# Designing a minibinder for a TusA family sulfurtransferase

The target was a sulfurtransferase TusA family protein from Priestia filamentosa.

Target sequence: MIQANVVLDAKGLACPMPVVKTKKKMNDLANGEVLEIQATDKGSTADLQAWAKNTGHEYLGTETEGDILHHFLRKGGVDLSEQTTSIPEISLEEFKKKVESDTPL

Starting binder sequence: SPPPFNEDDLEFFKRILRRYLRRLDRIGDRDARRLIRLLRHGINIMRRLLDNYNMSDEDREDLRDLRDLFRMVAMMFMNIVKRHQ

The predicted pose of the binder on its target:
């Protein structure tokens, strides 16, 4: 029903990889074009909705075909410029401790 | 020769994104600033791993893509914080 300009195969990928690959694939689209993401991780629906909402893309819907979820996003928004701010480096071990000591919010 | 990359670290970075992707618009300003700093640490660590460790082409691509998503998420939180000022 919804027609896509580009198709991304994300079947078999677990969270967050469908979103990671979707972000990369969006570089192949022009604004207003539609990307179809084929995924099997049921959590991909919520992940892609949240990501699209926060990046200016439009979530058009999801169509189900057996175990395959067909998500449709319209490319929108602007590419965010990479901005690195200098901060003191910490080790991977220190970083892991910081992450694991934080309470999920 | 550079040391081998530990693929368990790739899974660690994936877990961070899994934890926070669905919560992007539910985090308050103080927690958003703390999360931005956390994400920036992750970006710097992944850059060091990409620069200084041996890994497969597949792992290198995935780690690079993960780092790029960390950057985007950090910028999204920065924009949220700026809107509240």
């Amino acid at each position: 029903m919804i027609q896509a300009n580009v198709v991304l195969d994300a079947k078999g990928l677990a969270c967050p990889m469908p979103v990671v690959k979707t972000k990369k694939k969006m570089n192949d689209l022009a604004n207003g074009e539609v990307l179809e993401i084929q995924a099997t991780d049921k959590g991909s629906t919520a992940d892609l909705q949240a990501w699209a909402k926060n990046t200016g893309h439009e979530y058009l819907g999801t169509e189900t075909e057996g175990d395959i979820l067909h998500h449709f996003l319209r490319k929108g928004g602007v590419d965010l410029s990479e901005q690195t701010t200098s901060i003191p480096e910490i080790s991977l071990e220190e970083f892991k401790k910081k992450v694991e000591s934080d309470t999920p919010l | 020769s550079p040391p081998p990359f530990n693929e368990d670290d790739l899974e660690f970075f994936k877990r961070i994104l899994r934890r926070y992707l669905r919560r992007l618009d539910r985090i308050g300003d103080r927690d958003a600033r703390r999360l931005i700093r956390l994400l920036r640490h992750g970006i710097n660590i992944m850059r060091r791993l990409l620069d200084n460790y041996n890994m497969s082409d597949e792992d290198r691509e995935d780690l690079r893509d993960l780092r790029d998503l960390f950057r985007m998420v950090a910028m999204m939180f920065m924009n949220i914080v700026k809107r509240h000022q």

All structures and binding outcomes described here were computational predictions, and none was measured.

## Charged contacts and the helix 1 face

The first variant carried D65S in binder helix 3, where D65 formed salt bridges with target K21 and K24. Predicted binding was worse than that of the starting design. No reliable pose emerged, but serine presumably could not replace a negative charge beside these lysines.

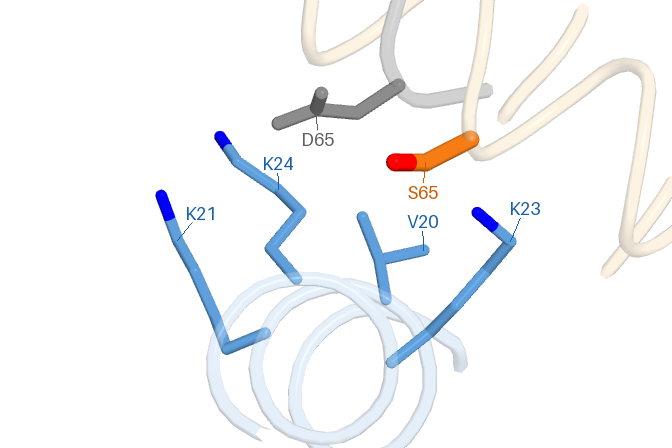
D65S is shown near target K21 and K24, with the old side chain gray, the new one orange and target residues blue. Each close-up shows one of several predicted models, with close polar atoms joined by dashes; a bond that most other predictions lack is treated as absent in the text.

The next variant combined R18M in helix 1 with R22I in the following loop. R18 had hydrogen-bonded to the backbone of target C15, while R22 had bonded to the backbone of target G43 and paired with D47. The complex was expected to form less readily. Its geometry was uncertain, and although neither hydrophobic replacement could supply those polar bonds, their effects could not be separated.

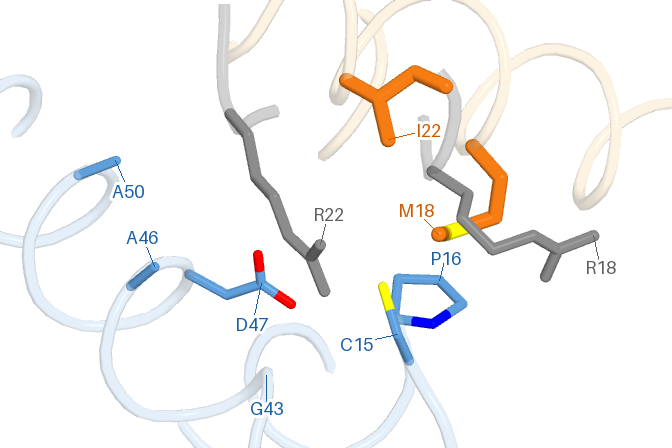
R18M and R22I are shown near target C15, G43, A46 and D47.

I16W came with D65E. In helix 1, I16 had rested against target F95 and V99, while D65 had paired with target K21 and K24. The predicted consequence was weakened binding. The binder could not be placed reliably. Tryptophan may have been too bulky, or glutamate too long despite keeping the charge.

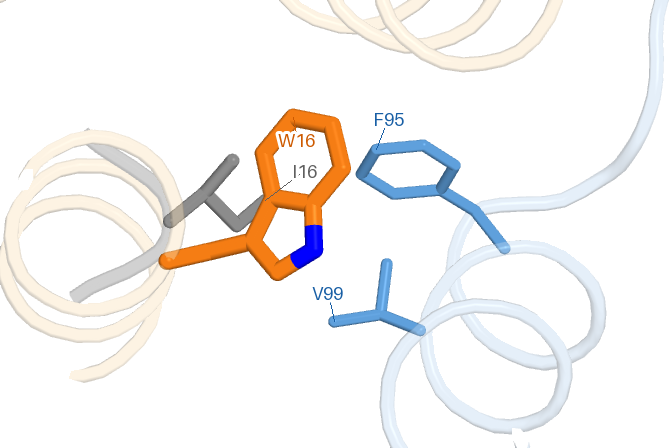
I16W is shown beside target F95 and V99, with the variant overlaid on the earlier design's pose.

## The edges of helices 2 and 3

D62E lengthened a helix 3 residue that touched target M17 and formed a salt bridge with K21. Modelling suggested essentially unchanged binding, and the change was not kept. E62 retained the M17 contact but lost the bridge, which therefore seemed dispensable.

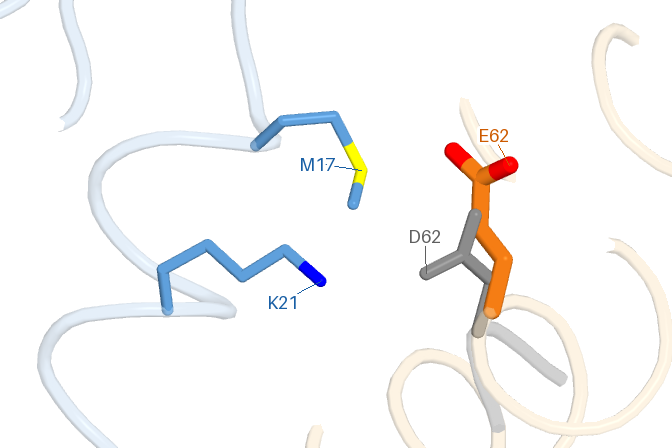
D62E is shown beside target M17 and K21.

R71N replaced a helix 3 arginine paired with target E82. Computed binding was on par with that of the starting design, which remained the best so far. N71 only grazed target E82 and Q83, so this salt bridge also appeared to contribute little.

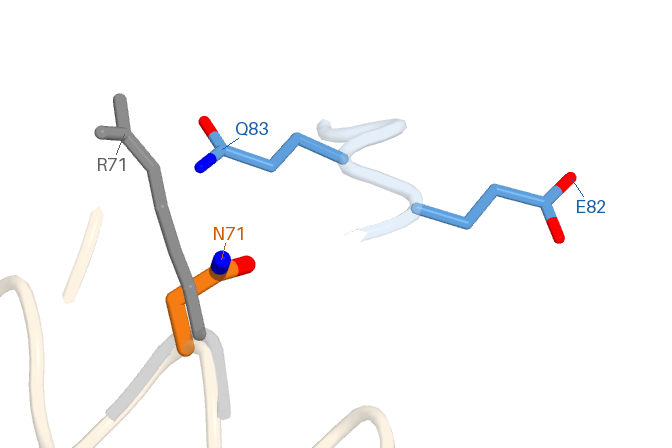
R71N is shown beside target E82 and Q83.

R48Y altered a helix 2 residue with no consistent target contact. The complex was predicted to form less readily. No dependable pose was found, and the starting contacts did not explain the loss.

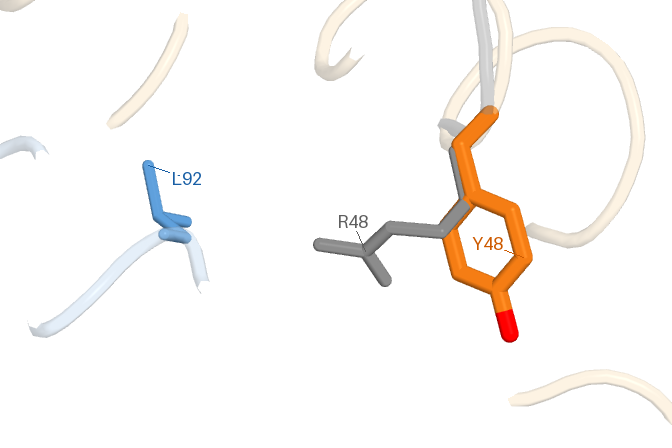
R48Y is shown near target L92, with the variant overlaid on the earlier design's pose.

Also in helix 2, R40Q replaced an arginine that brushed target T85 and I87. The computed consequence was strengthened binding, making this the best design so far. Q40 settled against I87, and binder Y20, R34 and L35 gained contact with target L105. A shorter, neutral side chain may have suited the hydrophobic isoleucine better.

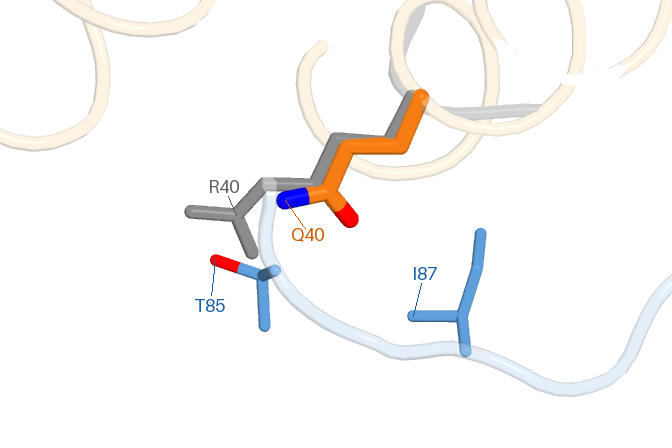
R40Q is shown beside target T85 and I87.

## Around target K23, W51 and C15

F13M and M72E were then added to the R40Q design. In helix 1, F13 had touched target F95, and in helix 3, M72 had lain against target K23, W51 and T55. Modelling suggested far better binding, and both changes were carried forward.

M13 still touched target F95. E72 kept methionine's contacts while adding a salt bridge to target K23 and a hydrogen bond to W51. Its carboxylate could complement both the lysine's charge and the tryptophan's ring NH, a plausible source of the gain, although neither change was tested alone.

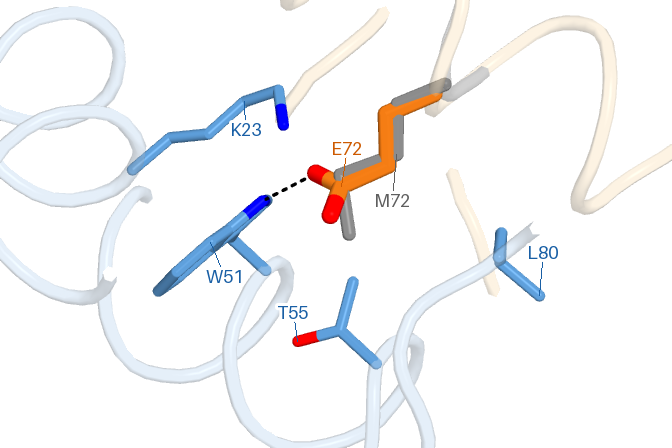
M72E is shown among target K23, W51, T55 and L80.

The following variant joined R18A, at the arginine bonded to the backbone of target C15, with R37E, at a helix 2 arginine that skimmed target I87. Predicted binding was better than that of the best design so far, and both changes were kept. A18 still touched C15 without the hydrogen bond, and E37 formed a salt bridge with target K98. The new charge pair, the smaller residue at position 18, or both could have helped.

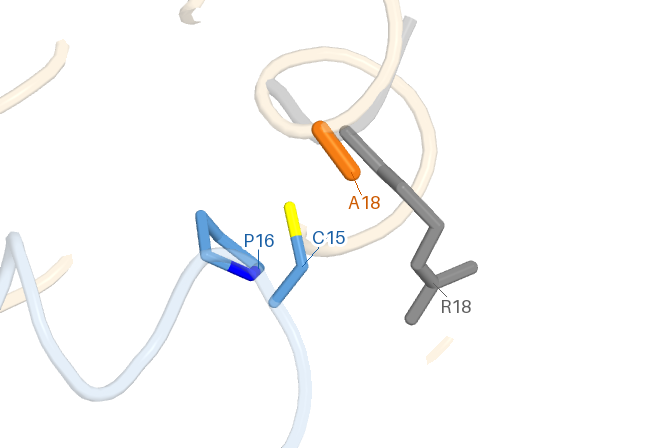
R18A is shown beside target C15 and P16.

## The target's C-terminal tail and C15 loop

L35K put a positive charge in helix 2, where leucine lightly touched target L105. The complex was expected to form less readily. K35 paired with target D102, but binder R23 lost its hydrogen bond to the L105 backbone, and binder L21 lost contact with target P16 and D47. The new bridge apparently did not repay the disturbance elsewhere.

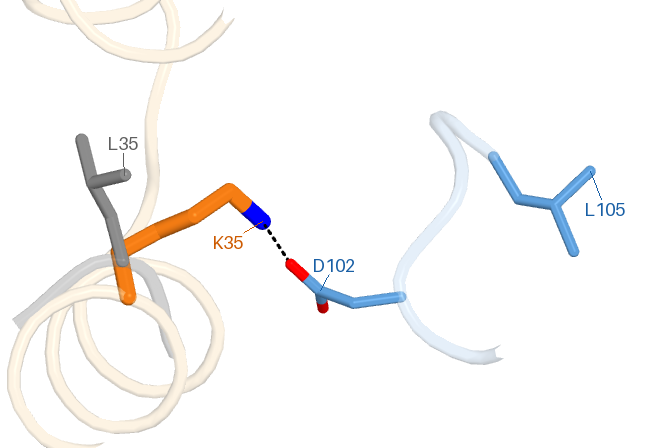
L35K is shown beside target D102 and L105.

K14M was tried with L35R. In helix 1, K14 had lain against target P16 and M17, while L35 had only brushed the target's tail. The modelled consequence was weakened binding. M14 kept lysine's contacts and R35 paired with target D102, while binder Y20 exchanged its contact with target L105 for a hydrogen bond to D102. The resemblance to L35K pointed toward position 35, without clearing K14M.

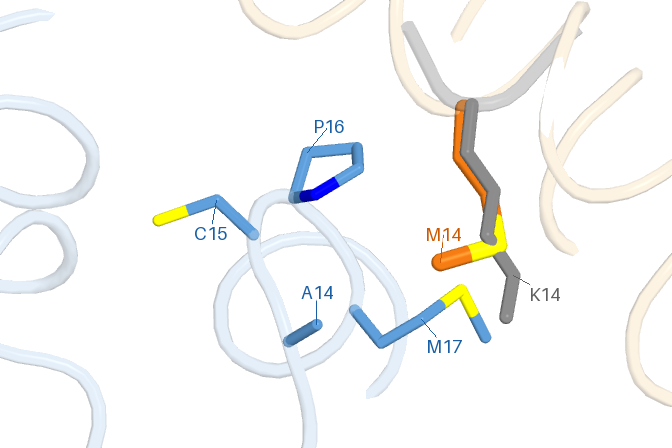
K14M is shown near target A14, C15, P16 and M17.

Another variant paired A18S with L35R, replacing the alanine against target C15 and the leucine near target L105. The calculations suggested far poorer binding. S18 hydrogen-bonded to target D47 and R35 again paired with D102, but binder Y20 and R23 lost their interactions with target L105. The new polar bonds may have come at the cost of a better overall fit.

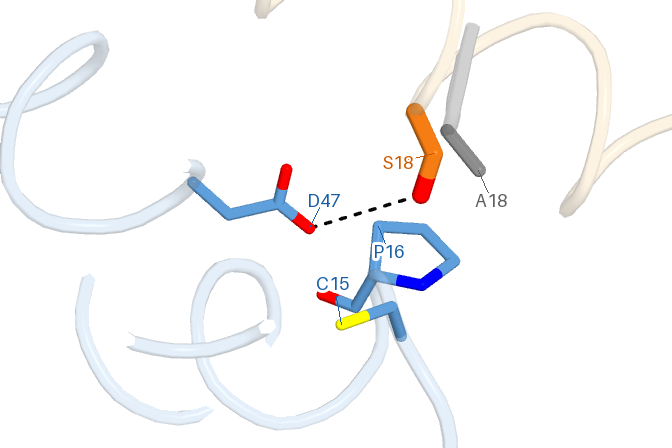
A18S is shown near target C15, P16 and D47.

A18S, at the contact with target C15, was next combined with R23N, at the loop arginine bonded to the backbone of target L105. Predicted binding was worse than that of the best design so far. S18 again bonded to target D47, N23 merely rested against L105, and binder D25 lost its hydrogen bond to target N54. Looser anchoring of the binder's loop may have contributed.

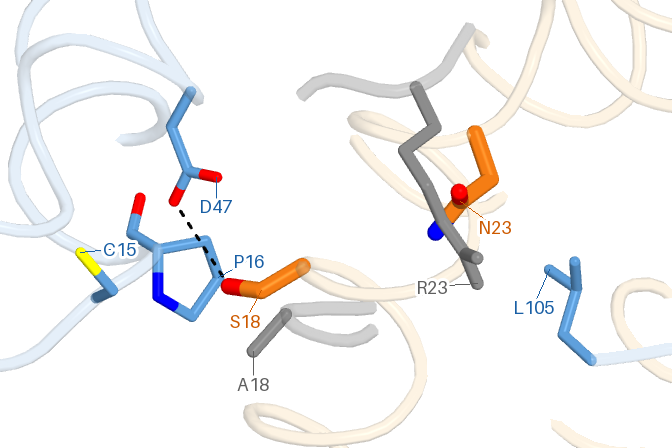
A18S and R23N are shown with target C15, P16, D47 and L105.

The same A18S change beside target C15 was also paired with R67V, at a helix 3 position lacking any stable target contact. The complex was predicted to form far less readily. V67 made no stable contact either, and S18 only grazed target C15, P16 and D47. Every serine variant had fared poorly, suggesting that nonpolar alanine, which also favors helices, suited position 18 better. Serine was never tested alone, however.

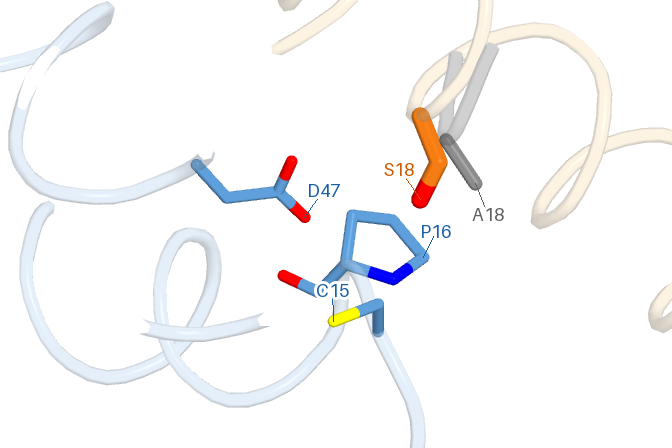
A18S is shown with target C15, P16 and D47.

## The target surface from P16 to K23

D9E and L69I were tried together. In helix 1, D9 had paired with target K96, and in helix 3, L69 had nestled against target V19, V20 and K23. The predicted consequence was preserved binding, and neither change was adopted. Both replacements kept those contacts, probably because their chemistry was conserved, and E9 also reached target L92. Binder L21 lost contact with target P16 here too, so that loss alone seemed insufficient to explain earlier setbacks.

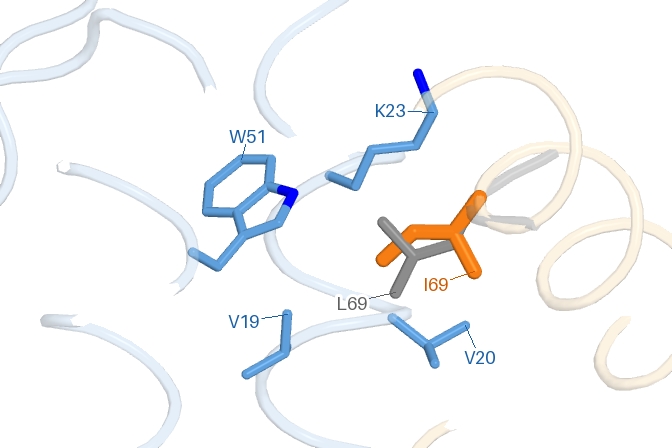
L69I is shown among target V19, V20, K23 and W51.

L17A shortened a helix 1 leucine lying against target P16. Modelling suggested far poorer binding. A17 still touched P16, but binder I16 lost contact with target F95. Leucine's bulk probably supported the surrounding packing in a way that a methyl group could not.

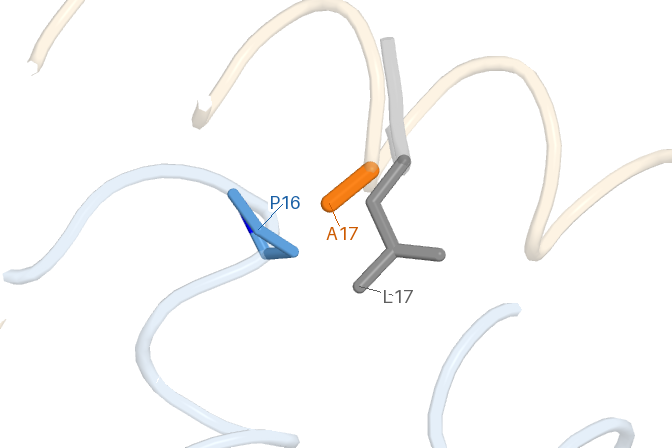
L17A is shown beside target P16.

E58Q neutralized a helix 3 residue with no persistent target contact. Computed binding was on par with that of the best design so far, and the change was not kept. Q58 scarcely reached target K21, consistent with a peripheral position.

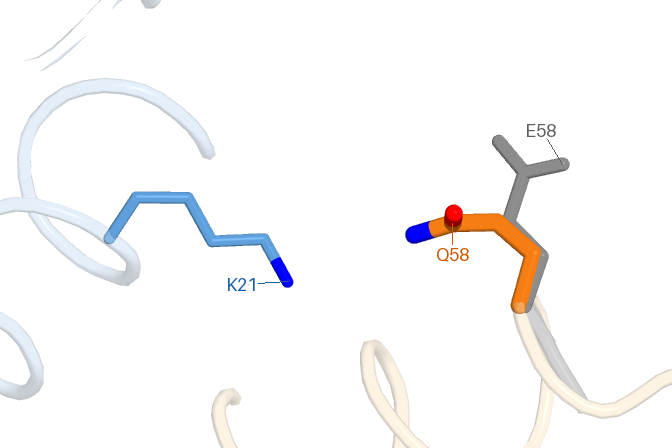
E58Q is shown near target K21.

## The whole interface

The best design overall carried F13M, R18A, R37E, R40Q and M72E. It was predicted to bind far better than the starting design, and its interface was modelled with confidence.

Final binder sequence: SPPPFNEDDLEFMKRILARYLRRLDRIGDRDARRLIELLQHGINIMRRLLDNYNMSDEDREDLRDLRDLFREVAMMFMNIVKRHQ

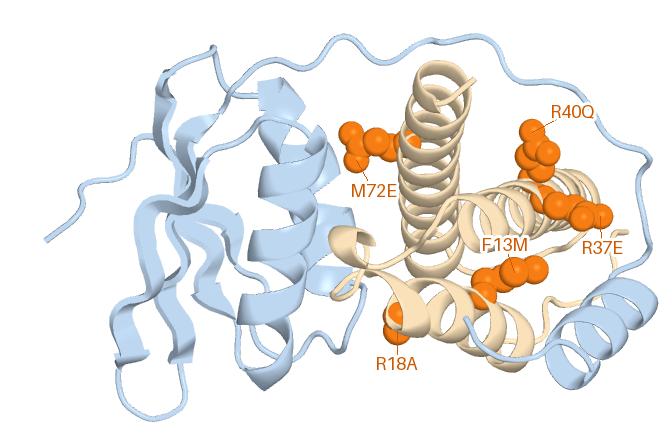
The final complex is shown with the target pale blue, the binder pale orange and the side chains that differ from the start as orange spheres.

The predictions favored a binder with hydrophobic side chains over two target patches. Binder F12, M13, I16, L38 and I45 covered the region around target F95, while binder L17, L21 and L69 covered target P16, V19 and V20. Bulk at position 17 appeared especially important.

Around these patches, the predictions favored acids facing target lysines: binder D65 at K21 and K24, binder E72 at K23 and nearby W51, and binder E37 at K98. They also favored neutral glutamine at binder position 40, alanine at 18 and leucine at 35, although support for A18, E37 and E72 came only from paired changes. Binder R48 appeared worth keeping, and in the final model it engaged target E89 and the backbone of I90.

The changes to avoid, by these predictions, were shrinking binder L17, removing the charge of D65, and placing tyrosine at 48 or a positive charge at 35. Serine at 18, tryptophan at 16 and replacement of the loop arginines R22 and R23 were also suspect, on evidence from pairs alone. A new salt bridge or hydrogen bond did not by itself ensure better predicted binding.